Client: The target is Response regulator B from Actinomycetes.

Target sequence: MTRVLVVDDEPQIVRALRINLAARGYEVVTATTGAGALRAAAETRPDVVVLDLGLPDLDGVDVLAGIRGWLSVPVIVLSARTDSADKVGALDAGADDT

Starting binder sequence: SLLEELRRRYGRYFEFVRERRREKKIGGRVLRILEFTLVSKKGEPFTIYLLWQAENDEEPSEEAFEIALVAMMVPAERYYRRLEEELRRQ

Predicted starting complex, target first:
Amino acid sequence: MTRVLVVDDEPQIVRALRINLAARGYEVVTATTGAGALRAAAETRPDVVVLDLGLPDLDGVDVLAGIRGWLSVPVIVLSARTDSADKVGALDAGADDT
Amino acid sequence: SLLEELRRRYGRYFEFVRERRREKKIGGRVLRILEFTLVSKKGEPFTIYLLWQAENDEEPSEEAFEIALVAMMVPAERYYRRLEEELRRQ
């Protein structure tokens, strides 16, 4: 059974995603904070991650980096216009080594 | 494709602008990024990024695409539900 980790701090969004994904046969694990998301990813080893960047405790980009550092599963990032340009742009800037 | 499915399901709520594919080398890995830009009826852009680590030219699974579609569907359904309620006030 495919396990999806849903990371979003809005309870109604999390609830709706859980309901819709469960209806399609996915096992859903949820986290509402960045620290919670990193713990859940390590403990449950999800097959896919849905990540909202607007988390209350950690920069969503740091959560993304933490998950990507030891998980090779797909990550779906959801972002509003104003937040997404800065956060994903930092990933896209490519200031990393080659 | 995910863009075609999104247009079919949610073209009433969003104007679809573009699908872009990008690669970024992070350390010794290749991160592939599939970016969809949609514009809500309010004119605000909404962007979905699907990221996966690729060893070859492999695509994300059909499950990853389905989950991305559901992740977009939830905000669209909340907006649509509010609009229906306004119309029902006669």

Consultant: All structures and effects here are computed rather than measured, with each outcome resting on a structure prediction model's score for the interface.

Client: The first step makes the binder substitutions L31→E and Y49→R. What happens?

Consultant: The pair is predicted to improve binding and becomes the baseline, the design that further substitutions build on. On the binder's second strand, L31 only grazes target R68, whereas E31 forms a salt bridge with it. On the third strand, R49 keeps the tyrosine's backbone pairing with target V77 and adds a hydrogen bond to S79 and a salt bridge with D92. Charge matching probably helps, though neither substitution can be credited alone.

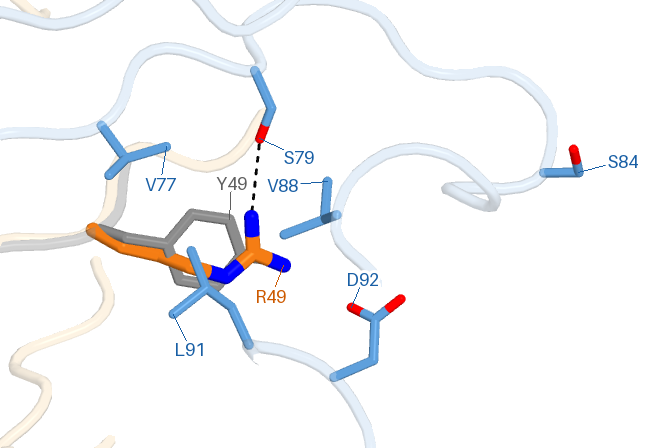
Y49→R, with the old side chain gray, the new one orange, and target residues including V77, S79 and D92 blue. Throughout, dashed lines are the polar contacts of just the one model drawn; the text follows the consensus of the predictions, so the two can differ.

Client: What about R78→I in the binder's second helix?

Consultant: It is level by the score, so the baseline stays. Arginine's salt bridge with target E10 goes, while isoleucine rests against target Q12 and I13. That packing may offset the loss.

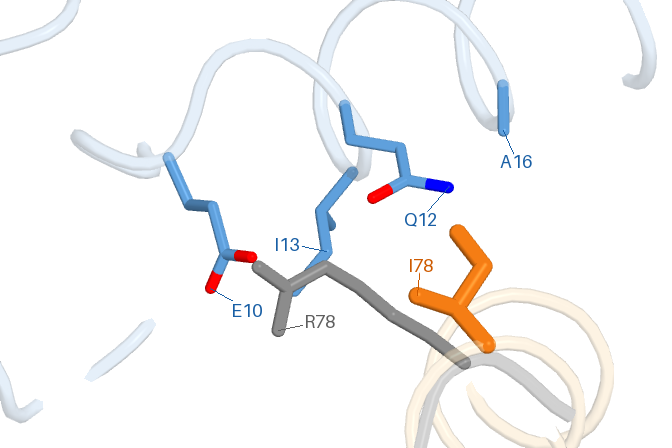
R78→I beside target E10, Q12, I13 and A16.

Client: And K24→E with P60→F?

Consultant: This step underperforms in silico and is dropped. On the first strand, binder K24 hydrogen-bonds to the backbone of target A90 and lies against L91, while glutamate finds no lasting partner. Loop position 60 has no steady target contact with either side chain. The lost lysine contacts could be responsible, as could removing a proline that shapes the loop.

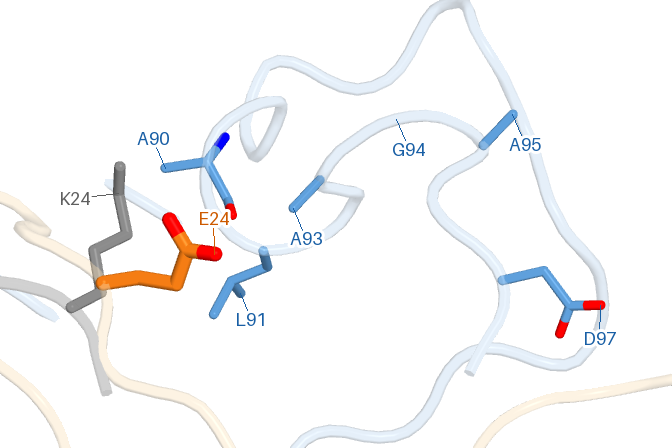
K24→E near target A90, L91 and D97.

Client: How does I67→Q fare?

Consultant: It is predicted to impair binding severely and is discarded. From the second helix, binder I67 sits among target V4, L21, Y26, V48 and I76. With glutamine, the binder cannot be placed reliably, so there are no new contacts to read. A polar amide is presumably a poor match for this hydrophobic pocket.

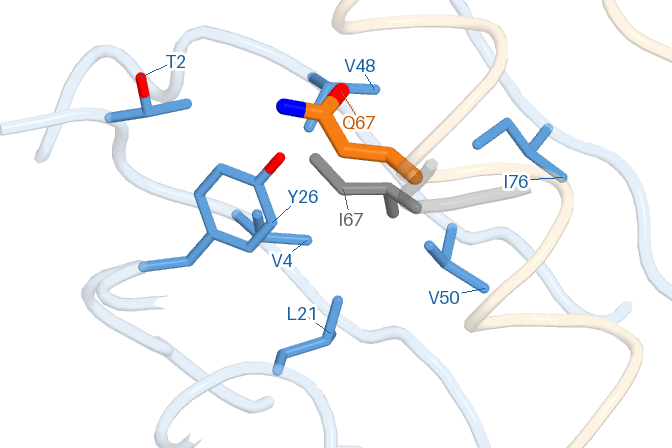
I67→Q among target V4, L21, Y26, V48 and I76.

Client: What comes of I26→Q and Y79→F?

Consultant: Predicted binding is essentially unchanged, and the baseline stands. Binder I26, on the first strand, gives up a faint contact with target L91, and position 79, in the second helix, loses target R81. These contacts may matter little, or new ones from binder R21 to target T98 may compensate.

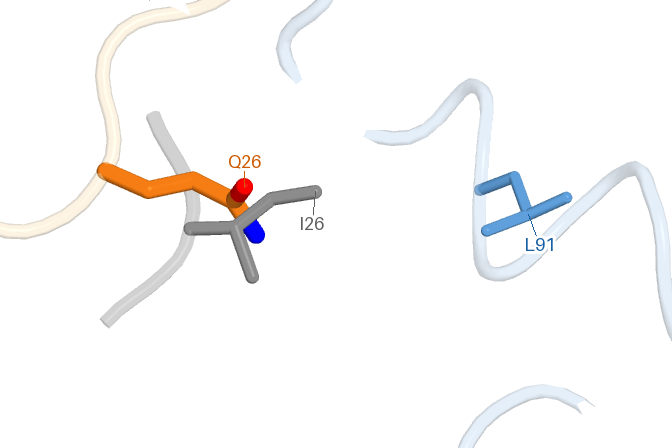
I26→Q next to target L91.

Client: And K24→L together with R49→Y?

Consultant: They tie with the baseline in silico and are not kept. Binder L24 trades a hydrogen bond for packing against target L91, D92 and A95. Y49 loses the links to target S79 and D92 but keeps its backbone pairing with V77. Either the arginine is dispensable or the leucine makes up for it.

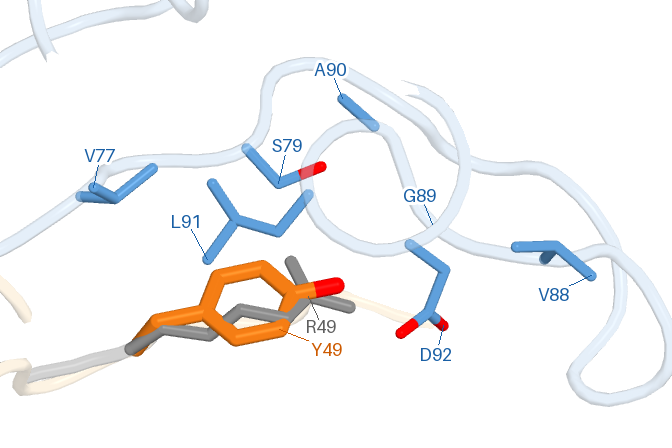
R49→Y with target V77, S79, L91 and D92.

Client: What do L51→M and Q53→P do on the third strand?

Consultant: Together they are predicted to stabilize the complex, and both enter the baseline. Binder M51 retains the backbone pairing with target V75, and its side chain meets L64 and L91 where leucine met V77. P53 keeps glutamine's contact with target S72 and adds R68. The binder's following loop also engages, with N56 reaching target S72 and P60 reaching P74. A flexible methionine and a rigid proline may seat this region better, but their shares cannot be separated.

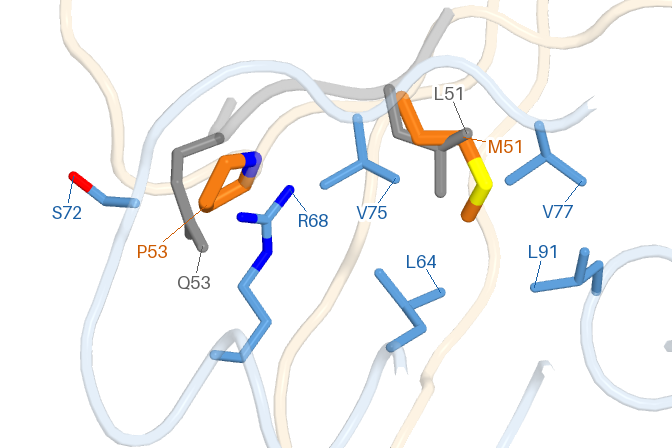
L51→M and Q53→P with target L64, R68, S72, V75 and L91.

Client: How about R9→A with E44→D?

Consultant: The expected effect is neutral, so neither carries forward. Alanine in the first helix removes a positive charge near target R24, and D44 on the third strand turns a marginal contact with target R81 into a salt bridge. Both look favorable, so the contacts do not explain the result.

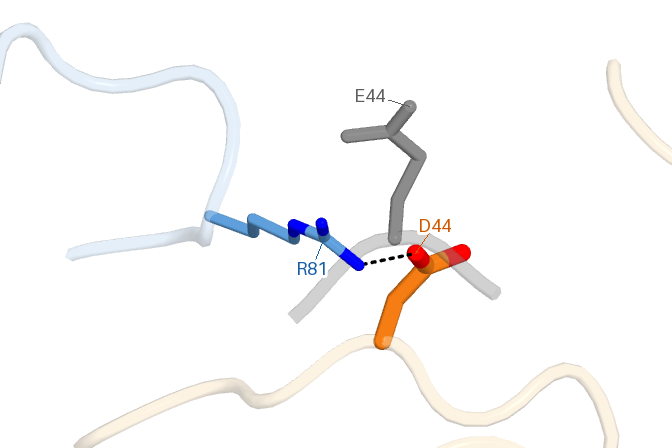
E44→D beside target R81.

Client: What is the effect of M73→R?

Consultant: It is superior by the score and joins the baseline. In the second helix, methionine has no steady partner and arginine only brushes target N20, which explains little. Elsewhere, binder F46 gains target L78 and binder R49 gains V88, while some helix contacts lapse. The benefit may be indirect, or a charged side chain may suit this spot outside the packed interface.

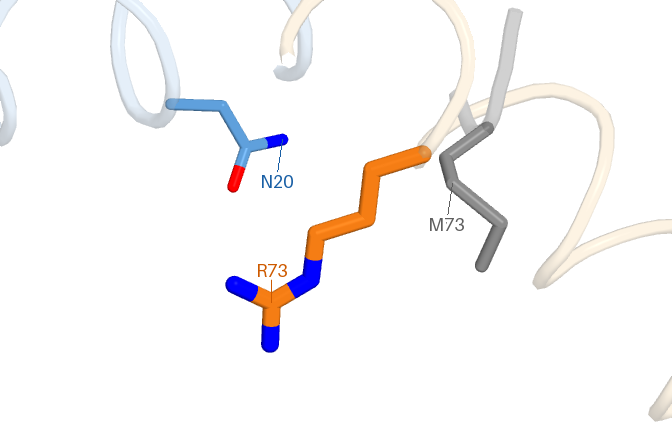
M73→R near target N20.

Client: And P45→R with T47→V?

Consultant: Modelled binding holds steady, as does the baseline. On the third strand, R45 pairs its backbone with target R81, which proline only skims. Position 47 pairs with target S79 as either threonine or valine. The added pairing brings no evident net gain.

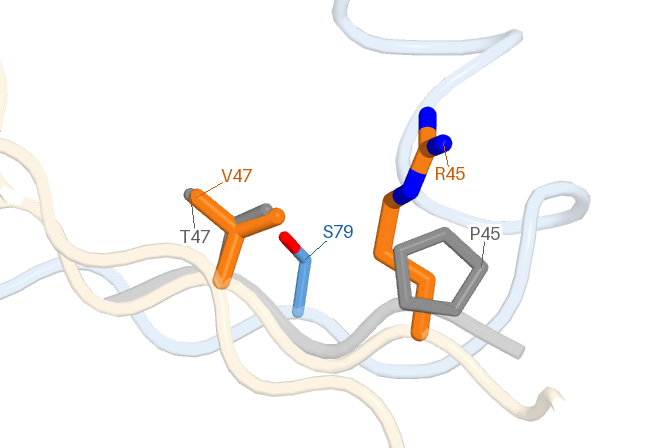
T47→V and P45→R with target S79.

Client: What happens with E66→L?

Consultant: That substitution is expected to hurt and is set aside. In the second helix, binder E66 forms a salt bridge with target R24, whereas leucine hardly reaches R24 or Y26. The likely cost is losing a charge pair without gaining useful packing.

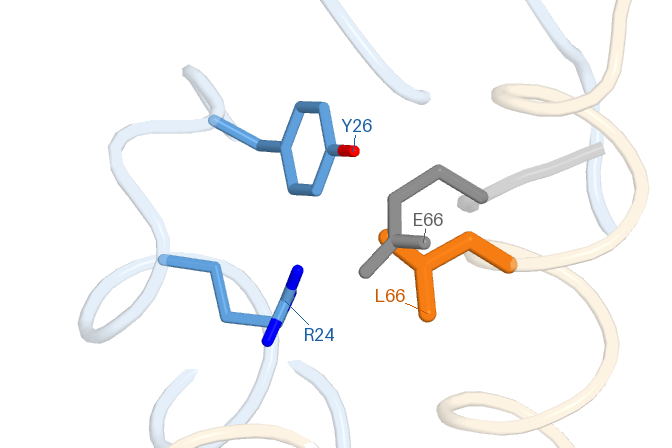
E66→L facing target R24 and Y26.

Client: How do M51→A and I67→L fare?

Consultant: They are predicted to destabilize the complex, so the baseline remains. Binder A51 keeps the backbone pairing with target V75 but loses methionine's packing against L64, V77 and V88. L67 still meets target V4, Y26 and V48 but no longer I76. Poorer hydrophobic filling at either site could account for this.

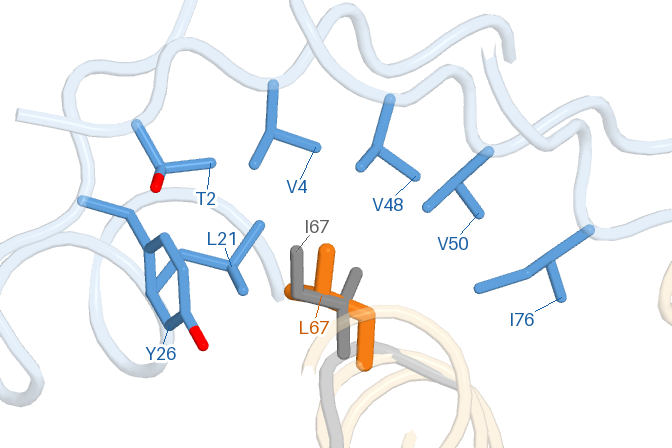
I67→L among target V4, Y26, V48 and I76.

Client: What about E63→A in the second helix?

Consultant: It is comparable by the score and is not adopted. Alanine loses glutamate's hydrogen bond and packing with target T2 but still touches Y26, suggesting that the T2 contact contributes little.

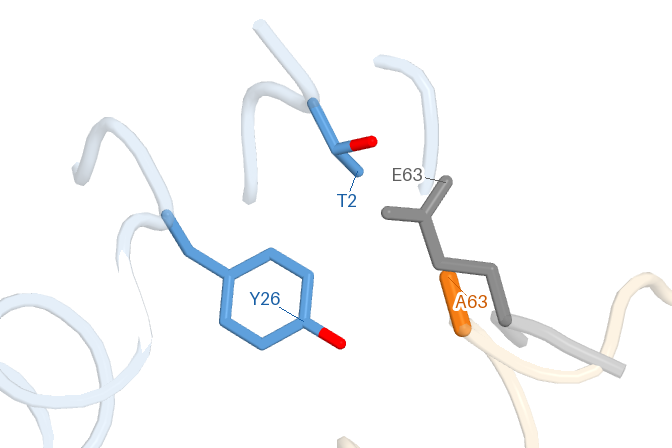
E63→A beside target T2 and Y26.

Client: And T47→V alone?

Consultant: No real change is predicted, and the baseline keeps threonine. The hydrogen bonding to target S79 runs through the backbone, which is probably why a similarly shaped side chain serves equally well.

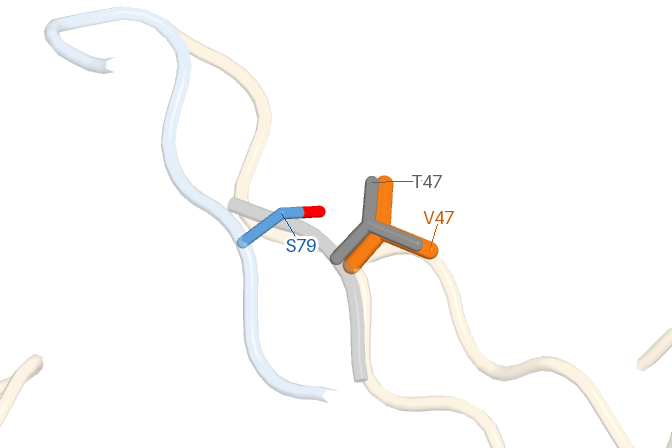
T47→V next to target S79.

Client: What follows from R49→H and E63→H?

Consultant: The combination is inferior by the score and is left out. Binder H49 holds on to target V77 and V88 but loses the salt bridge that arginine makes in this baseline, now with D86. H63 moves its hydrogen bond from target T2 to Y26. Since position 63 tolerates alanine, suspicion leans toward position 49, though tyrosine there is tolerated alongside L24, and a bulky H63 could carry its own cost.

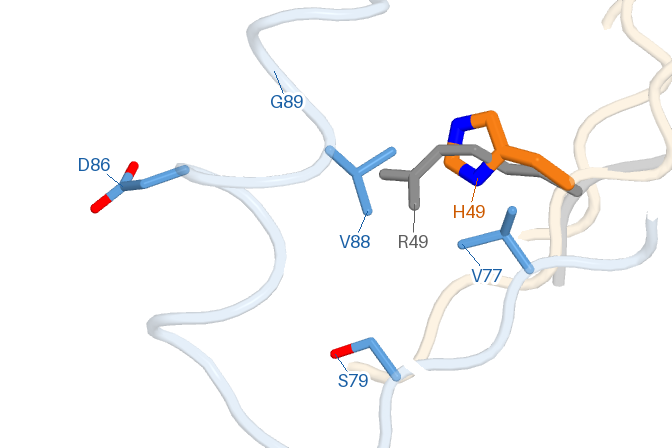
R49→H with target V77, D86 and V88.

Client: How does R22→M with E66→Y turn out?

Consultant: It underperforms the baseline in silico and is not retained. On the first strand, binder M22 loses arginine's light contacts with target V88 and L91. Y66 lies against target R24 and Y26, replacing the salt bridge to R24 with a hydrogen bond, and the binder shifts position. This fits a preference for negative charge at 66, although the second substitution and the shift cloud the inference.

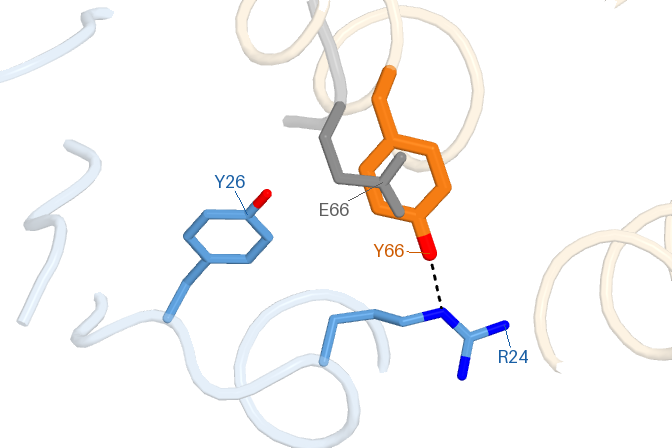
E66→Y facing target R24 and Y26.

Client: And N56→Y with V70→L?

Consultant: This step is predicted to impair binding, leaving the baseline in place. In the loop, binder Y56 touches target S72 but lacks asparagine's hydrogen bond to its backbone. In the second helix, L70 keeps valine's contacts with target L21 and R24 but loses N20. Either loss might matter.

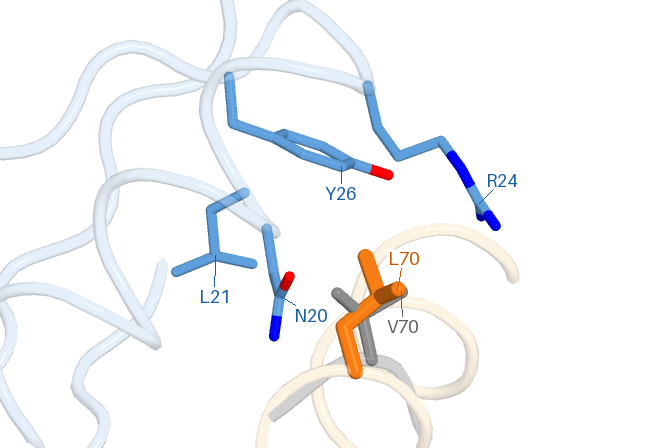
V70→L among target N20, L21, R24 and Y26.

Client: Which design is best overall?

Consultant: The one carrying L31→E, Y49→R, L51→M, Q53→P and M73→R, which outperforms the start in silico by a wide margin and has a confidently predicted interface.

Final binder sequence: SLLEELRRRYGRYFEFVRERRREKKIGGRVERILEFTLVSKKGEPFTIRLMWPAENDEEPSEEAFEIALVAMRVPAERYYRRLEEELRRQ

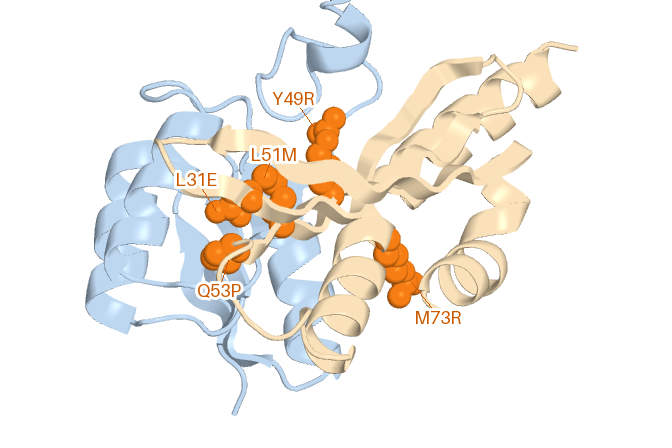
The whole final complex, with the target pale blue, the binder pale orange, and side chains that differ from the start as orange spheres.

Client: So what does this target want from a binder?

Consultant: The predictions favor a paired strand beside a hydrophobic helix face. Binder positions 47, 49 and 51 pair their backbones with target S79, V77 and V75. On the helix, I67 fills the pocket around target V4, Y26, V48 and I76, with V70 and V74 extending the nonpolar surface. A long hydrophobic side chain at binder 51, together with proline at 53, is also favored.

Around that core, the predictions favor an acidic residue at binder 66 opposite target R24, and arginine at 73 for less clear reasons. Glutamate at 31, facing target R68, and arginine at 49, near target D86 or D92, are supported as a pair. Binder positions 47, 63 and 78 tolerate some change.

The main things to avoid are a polar side chain at binder 67 and loss of the charge at 66. Paired substitutions also argue, less directly, against E24 with F60, A51 with L67, histidines at 49 and 63, and Y56 with L70.